# Side-chain swaps in a minibinder against RNA polymerase subunit sigma-24

The target was RNA polymerase subunit sigma-24 from Bacillota.

Target sequence: MDISLSLIKECKAHNAQAFDQLLHRYESQLYRLCYGYTRDREETLDILQEVYIKIFRSIHTFNEDMPFYPWVKRIAINTCINYYRSRNKYQEVSLDAKIDEQQEFINKIIDTTNIEETACANDTQEIISRSIKSLPEAYRIPIVLRYTEDMSYEQIAKALNQPLGTVKSNISRGRSLLRKFLDEHKLLEV

Starting binder: MSETVFESEDNREFIARMRRRVEARGDPEAMRRFERLVELGRQYPDNEDINLILRIAQGMLLD

Predicted structure:
Amino acid sequence: MDISLSLIKECKAHNAQAFDQLLHRYESQLYRLCYGYTRDREETLDILQEVYIKIFRSIHTFNEDMPFYPWVKRIAINTCINYYRSRNKYQEVSLDAKIDEQQEFINKIIDTTNIEETACANDTQEIISRSIKSLPEAYRIPIVLRYTEDMSYEQIAKALNQPLGTVKSNISRGRSLLRKFLDEHKLLEV
Amino acid sequence: MSETVFESEDNREFIARMRRRVEARGDPEAMRRFERLVELGRQYPDNEDINLILRIAQGMLLD
């Protein structure tokens, strides 16, 4: 999981080959991490390019007494948050906009439930992946931060530059939509 | 050293804590649904999306 101290020291010395080895070591992990937020391959690759630049520029600040992957992971998560904020400048979301997003999610539930055309669509893993990908981004991002990164509502609100009440309501709404999706596909029935 | 998403120490602690909360509710249906989620996580131990659903279980199952 973690890399050797000697490789880290070579990266701190700006050894390009050492840095390349470091990036290859974590490439798949960082891709999966960032994809969890974006649910889009092209956006994930854009974010990863930024992550690599940030790692290169800041590795001299890394405390060698600490595990390396958590440090890199924090850079990746912060880059995903910044990417989200830059695309979605804070604006008060109207009630009509929130209703439209929920209706779009419900329409996707109806479409996937009524279409029996692919074996992949009936695979439990794929059904769950689609439910999360189909969540409005405004609900998905705080849910991932809360439940994957174990951030408090207050930490999420600070990170996203959103009111605490907005974070709480978006998490509640995202959980409700996921529950409806699971119920419609009968994934939790005994 | 190569732990799956499901088998992480943090996740083991979460599952144990959550099981105790579901037991305390005394709702057999909530318990069956929670154990179904844990079983899915075990069946697909590297699937981060299934693990996310498991981690949300409190808000989805226990209200």

Nothing was measured at the bench; all structures and effects on binding were computed.

## Helix 3 and the loop before it

The first mutant carried Y44→D/R55→K/M60→I. Binder Y44 had rested on target Q125, binder R55 had grazed target Y147, and binder M60 had met target L182. Predicted affinity declined sharply from the starting binder, which remained the parent sequence, the best design so far. The binder shifted, placing its K55 on target Y147 and its I60 on target R179, while its D44 and N47 lost their hold on target Q125. Removing the aromatic ring may have unseated the loop.

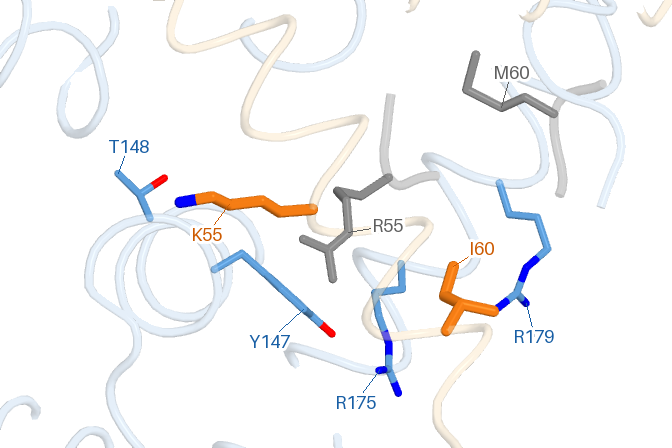
M60→I and R55→K near target Y147 and R179, with the old binder laid onto the new pose, old side chains gray, new ones orange and target residues blue. The close-ups each come from a single predicted structure, whose polar contacts are dashed; the description keeps to bonds found in a majority of the models.

Y44→Q/N47→H/D49→W replaced two partners of target Q125 and an aspartate that formed a salt bridge with target R39 and a hydrogen bond with target S129. The computed effect was highly unfavorable for binding. No reliable pose emerged, although a bulky, neutral tryptophan would plausibly fit poorly where a carboxylate had served two polar partners.

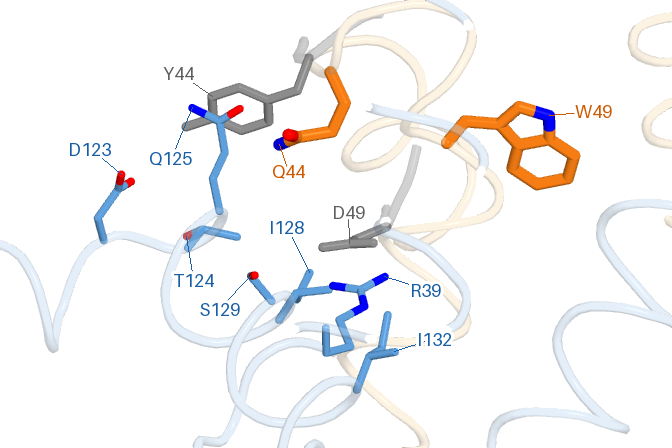
D49→W and Y44→Q near target R39, Q125 and S129, with the mutant laid onto the earlier pose.

In I50→V/G59→A, the isoleucine had packed against target Q125 and I128, and the glycine had skimmed target R175 and R179. This mutant was predicted to bind more avidly and became the parent sequence. The valine kept both partners, and the alanine made only glancing contact. Binder R55 gained a hydrogen bond to the backbone of target Y147, while binder M1 and A57 reached target M1 and L188, respectively. Alanine favors helices more than glycine does and may have steadied helix 3, but neither swap was tested alone.

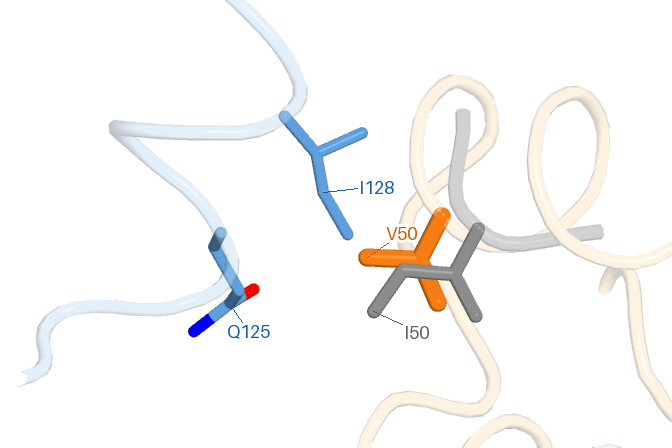
I50→V beside target Q125 and I128.

## The N-terminal region and the middle of helix 3

M1→Y/R17→L changed a methionine lying against the target's own M1 and an arginine brushing target D150. The model suggested looser binding after these swaps. The tyrosine still met target M1, but the leucine had no stable partner and binder A57 left target L188. These small changes did not clearly explain the result.

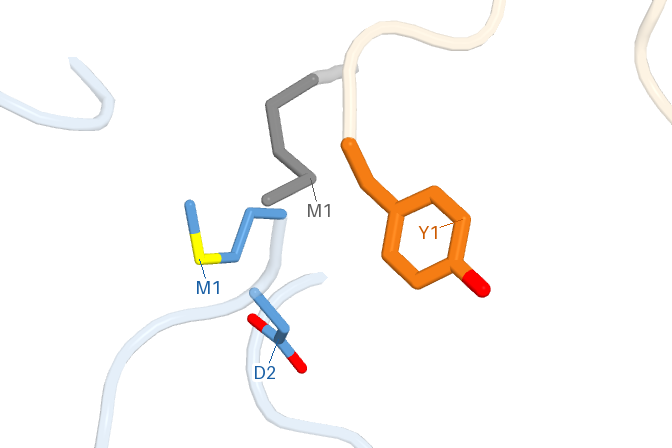
Binder M1→Y beside target M1 and D2.

E48→G/I56→Q altered a glutamate just within reach of target R32 and an isoleucine resting on target Y147. The prediction flagged a large affinity loss. The glutamine lay against target Y147, R175 and L178, the glycine held no contact, and binder D63 lost its salt bridge to target R179. Glycine may have weakened the helix, and a polar amide may have been costly to bury.

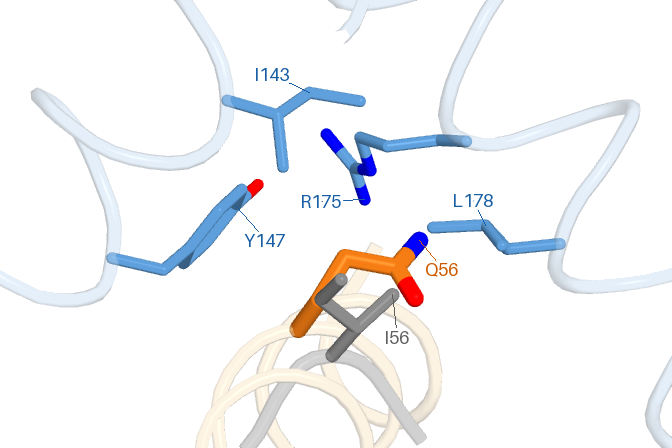
I56→Q among target Y147, R175 and L178.

Before E48→S/L52→F/D63→Q, the glutamate had grazed target R32, the leucine had sat on target I132, and the aspartate had paired with target R175 and R179. There was reason to expect much weaker binding from this mutant. The phenylalanine spread across target I132, I143, V144 and T148, but the glutamine formed neither salt bridge. Wider hydrophobic contact apparently did not offset the lost charges, or the ring itself crowded the site.

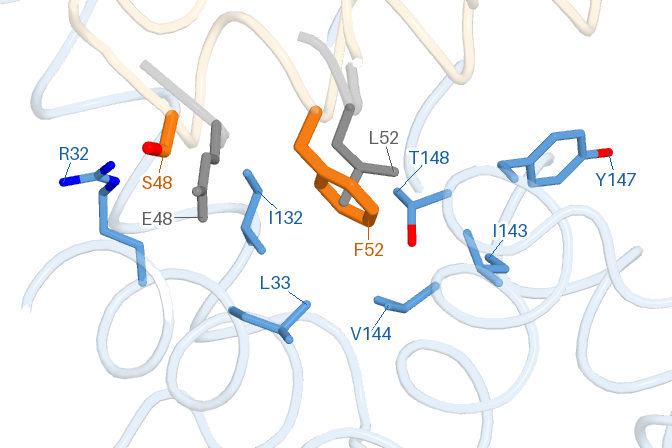
L52→F and E48→S near target R32, I132, I143 and V144.

F14→L/I53→Q combined a helix 1 position lacking stable target contact with an isoleucine nestled among target I128, I132, L178 and L182. Modelled affinity fell far below that of the parent sequence. The glutamine only skimmed this patch, the pose moved, and binder R55 lost its hydrogen bond. A polar group among aliphatic side chains was the likely cause, though F14→L could have disturbed the fold.

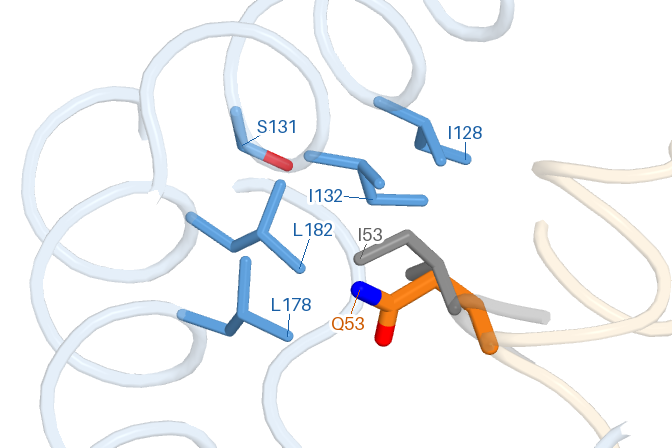
I53→Q facing target I128, I132, L178 and L182.

## The two ends of helix 3

In N47→E/R55→H/M60→Q, the asparagine had hydrogen-bonded to target Q125 and the arginine to the backbone of target Y147, while the methionine lay along target R175 and R179. The predicted effect on binding was strongly unfavorable. Binder E47 and Q60 kept those partners, the latter adding a hydrogen bond to the backbone of target R175. The histidine lost the arginine's bond, perhaps for lack of reach, and binder D63 lost its bridge to target R179.

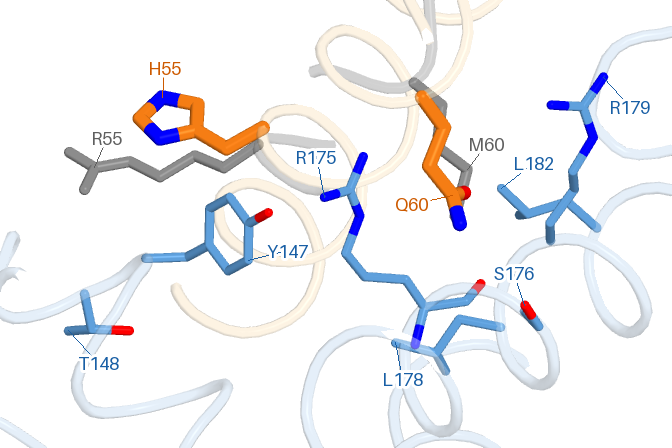
M60→Q and R55→H near target Y147, R175 and R179.

M1→F/A59→L replaced the methionine touching target M1 and an alanine at the fringe of target Y147 and R175. This binder was expected to bind less avidly than the parent sequence. The leucine settled on target Y147, but the phenylalanine found no lasting partner and binder N47 no longer packed against target Q125. Those losses may have outweighed the added contact.

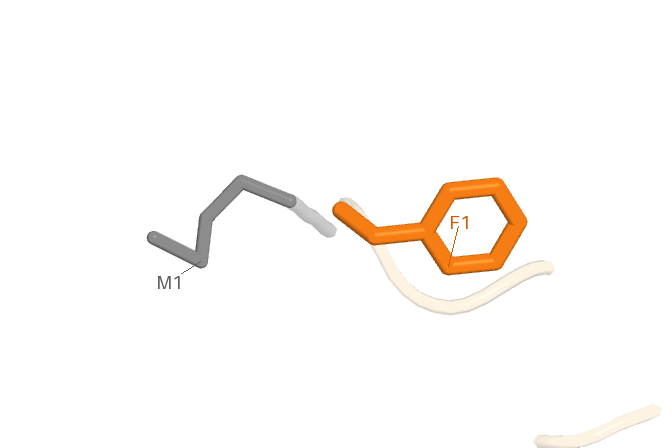
Binder M1→F, with the old binder laid onto the new pose and no target residue near enough to draw.

E48→D/I56→V shortened the glutamate near target R32 and the isoleucine on target Y147. Tighter binding was predicted after these swaps, and both entered the parent sequence. Binder D48 and D46 each formed a salt bridge with target R32, the valine met target Y147 and L178, and binder A59 closed onto target Y147. The shorter acid may have placed its charge better while valine kept the face nonpolar, though their contributions were not separated.

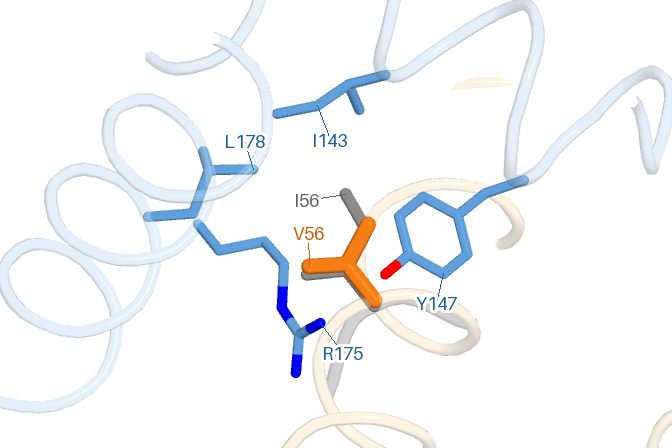
I56→V among target I143, Y147, R175 and L178.

L52→N/R55→Q/A59→M changed the leucine on target I132 and two residues lying against target Y147. The calculation pointed to a severe affinity loss. The binder could not be placed with confidence, so its new contacts were unknown. Losing both a hydrophobic side chain and the arginine's reach to the target backbone was a plausible cause.

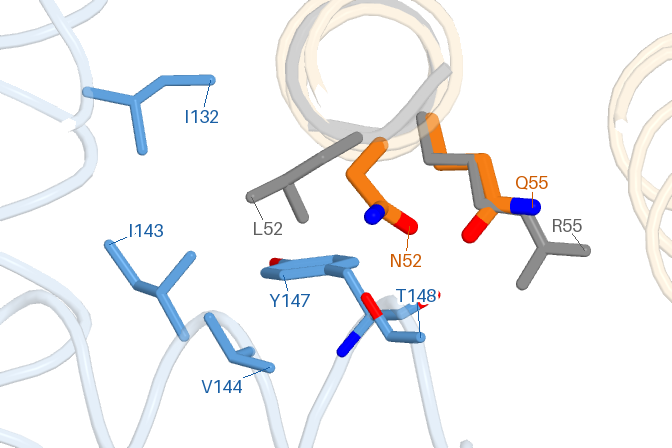
L52→N and R55→Q near target I132 and Y147, with the mutant superposed on the earlier pose.

## The interface rim and the hydrophobic patch

In Y44→H/D46→E, the tyrosine had covered target T124 and Q125, and the aspartate had paired with target R32. Computed affinity showed a steep decline from the parent sequence. The histidine hydrogen-bonded to target Q125 but left target T124, and the glutamate lost the salt bridge. Keeping a ring and a negative charge was apparently not enough without the original shapes.

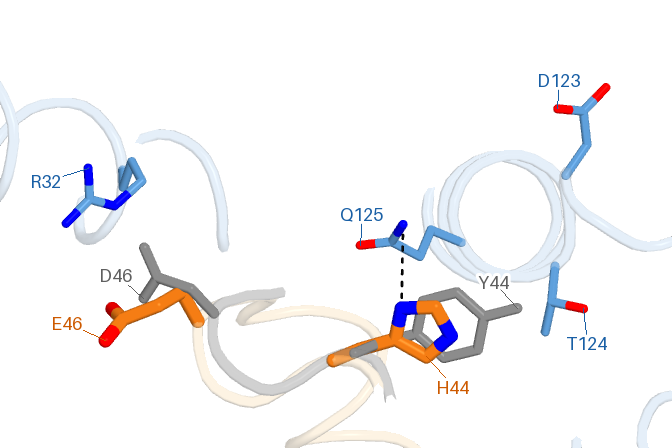
Y44→H and D46→E near target R32, T124 and Q125.

R36→F/Y44→H/R55→I repeated the histidine swap at target T124 and Q125 and removed arginines that touched target V190 and Y147, respectively. The modelled effect was very unfavorable for binding. No dependable pose was available to explain it, although an isoleucine side chain cannot donate the hydrogen bond that binder R55 had made.

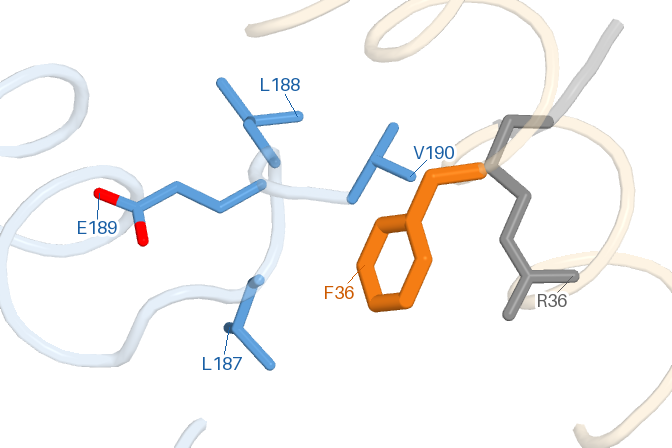
R36→F beside target L188, E189 and V190.

A57→V/D63→N involved an alanine lightly touching target L182 and L188 and an aspartate bridged to target R175. The mutant was predicted to bind far less avidly than the parent sequence. The valine added no firm packing, and the asparagine disengaged. Binder D46 and R55 lost their polar bonds, and binder R33 approached the like charge of target R179. Neutralizing the terminal aspartate may have been costly beside these target arginines.

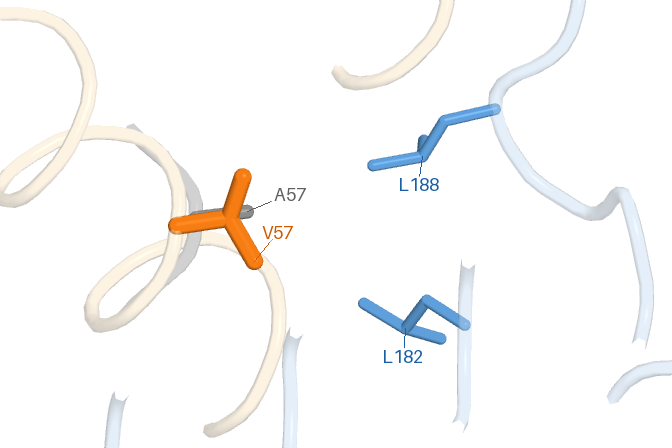
A57→V near target L182 and L188.

D46→L/I53→V replaced a salt-bridge partner of target R32 and the isoleucine on target I128, L178 and L182. After these swaps, the binder was expected to hold more loosely. The leucine only brushed target R32, while the valine traded target L178 for I132. The lost charge pair, a less well-filled patch, or both could have been responsible.

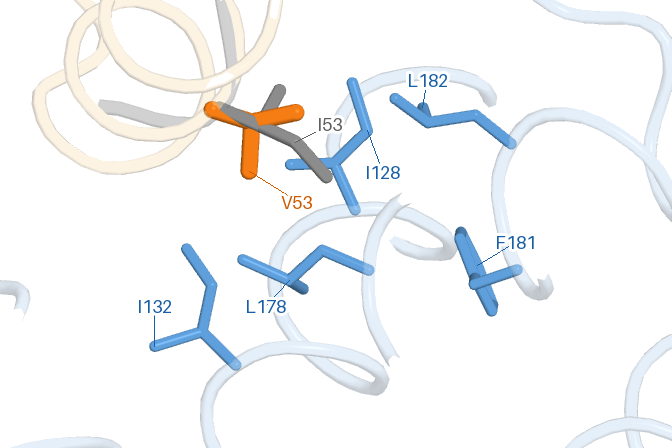
I53→V among target I128, I132, L178 and L182.

In L40→G/Y44→Q, the leucine had grazed target L188 and the tyrosine had rested on target T124 and Q125. The prediction signalled a major affinity loss. The pose shifted, with the glycine backbone bonding to target Q125 and the new glutamine scarcely reaching that residue. Binder D46 and R55 again lost their polar bonds. Glycine may have loosened helix 2 just as the loop lost its aromatic support.

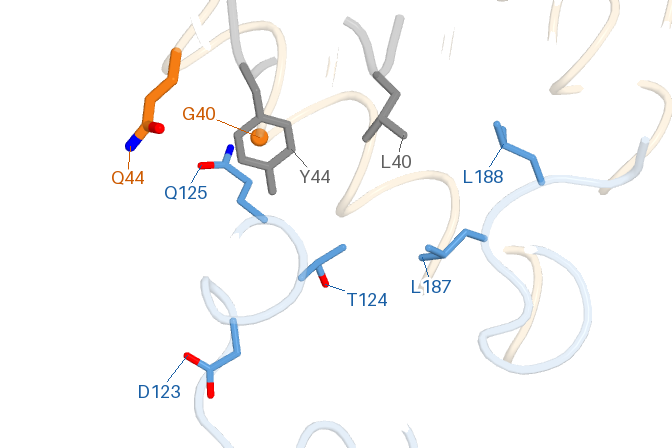
Y44→Q and L40→G near target T124, Q125 and L188.

E9→P/I53→L/L54→I changed the isoleucine on target I128, L178 and L182, along with two residues lacking stable target contact. The model gave reason to expect stronger binding, and all three swaps were kept. Binder L53 retained those partners and added target F181, while binder R33, V50 and L52 gained packing against target L188, I128 and I143, respectively. Leucine branches farther from the backbone and may have fitted the patch better. Binder P9 and I54 stayed off the target but could have helped indirectly.

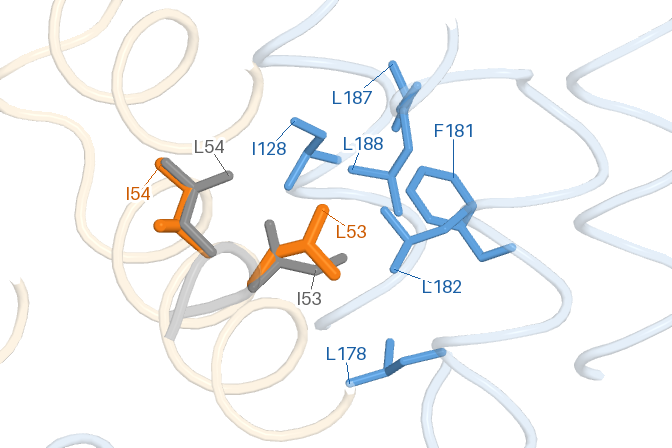
I53→L and L54→I near target I128, L178, F181 and L182.

## The interface as a whole

The best design carried E9→P/E48→D/I50→V/I53→L/L54→I/I56→V/G59→A and was predicted to bind far better than the starting binder.

Best design: MSETVFESPDNREFIARMRRRVEARGDPEAMRRFERLVELGRQYPDNDDVNLLIRVAQAMLLD

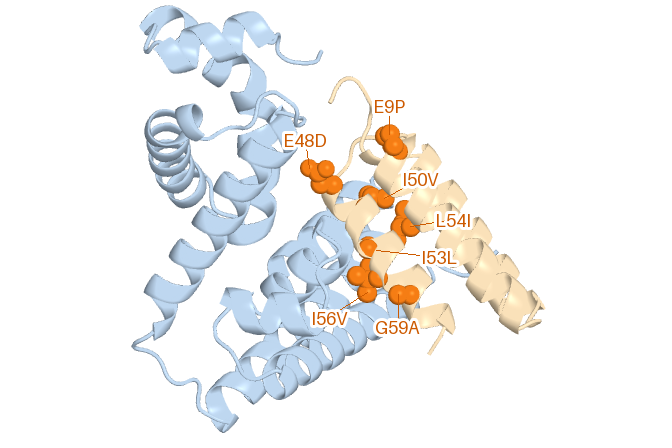
The whole final complex, with the target pale blue, the binder pale orange and side chains that differ from the start as orange spheres.

The predictions favored a helix 3 face of moderately sized aliphatic side chains. Binder V50, L52, L53 and V56 covered target I128, I132, I143, V144, L178, F181 and L182. Beside them, a small A59 and a long, hydrogen-bonding R55 on the binder engaged target Y147, and binder M60 lay along target R175, L178 and R179. At the rim, binder Y44 and N47 held target Q125, and helix 2 rested against target L188 and V190.

They also favored aspartates opposite the target's arginines: binder D46 and D48 at target R32, binder D49 at target R39, and binder D63 at target R175 and R179. Because swaps always came in groups, each preference remained an inference. On that basis, the predictions argued against polar residues at binder positions 52, 53 and 56, glycine within the helices, loss of the interface acids, and replacement of binder Y44 or R55.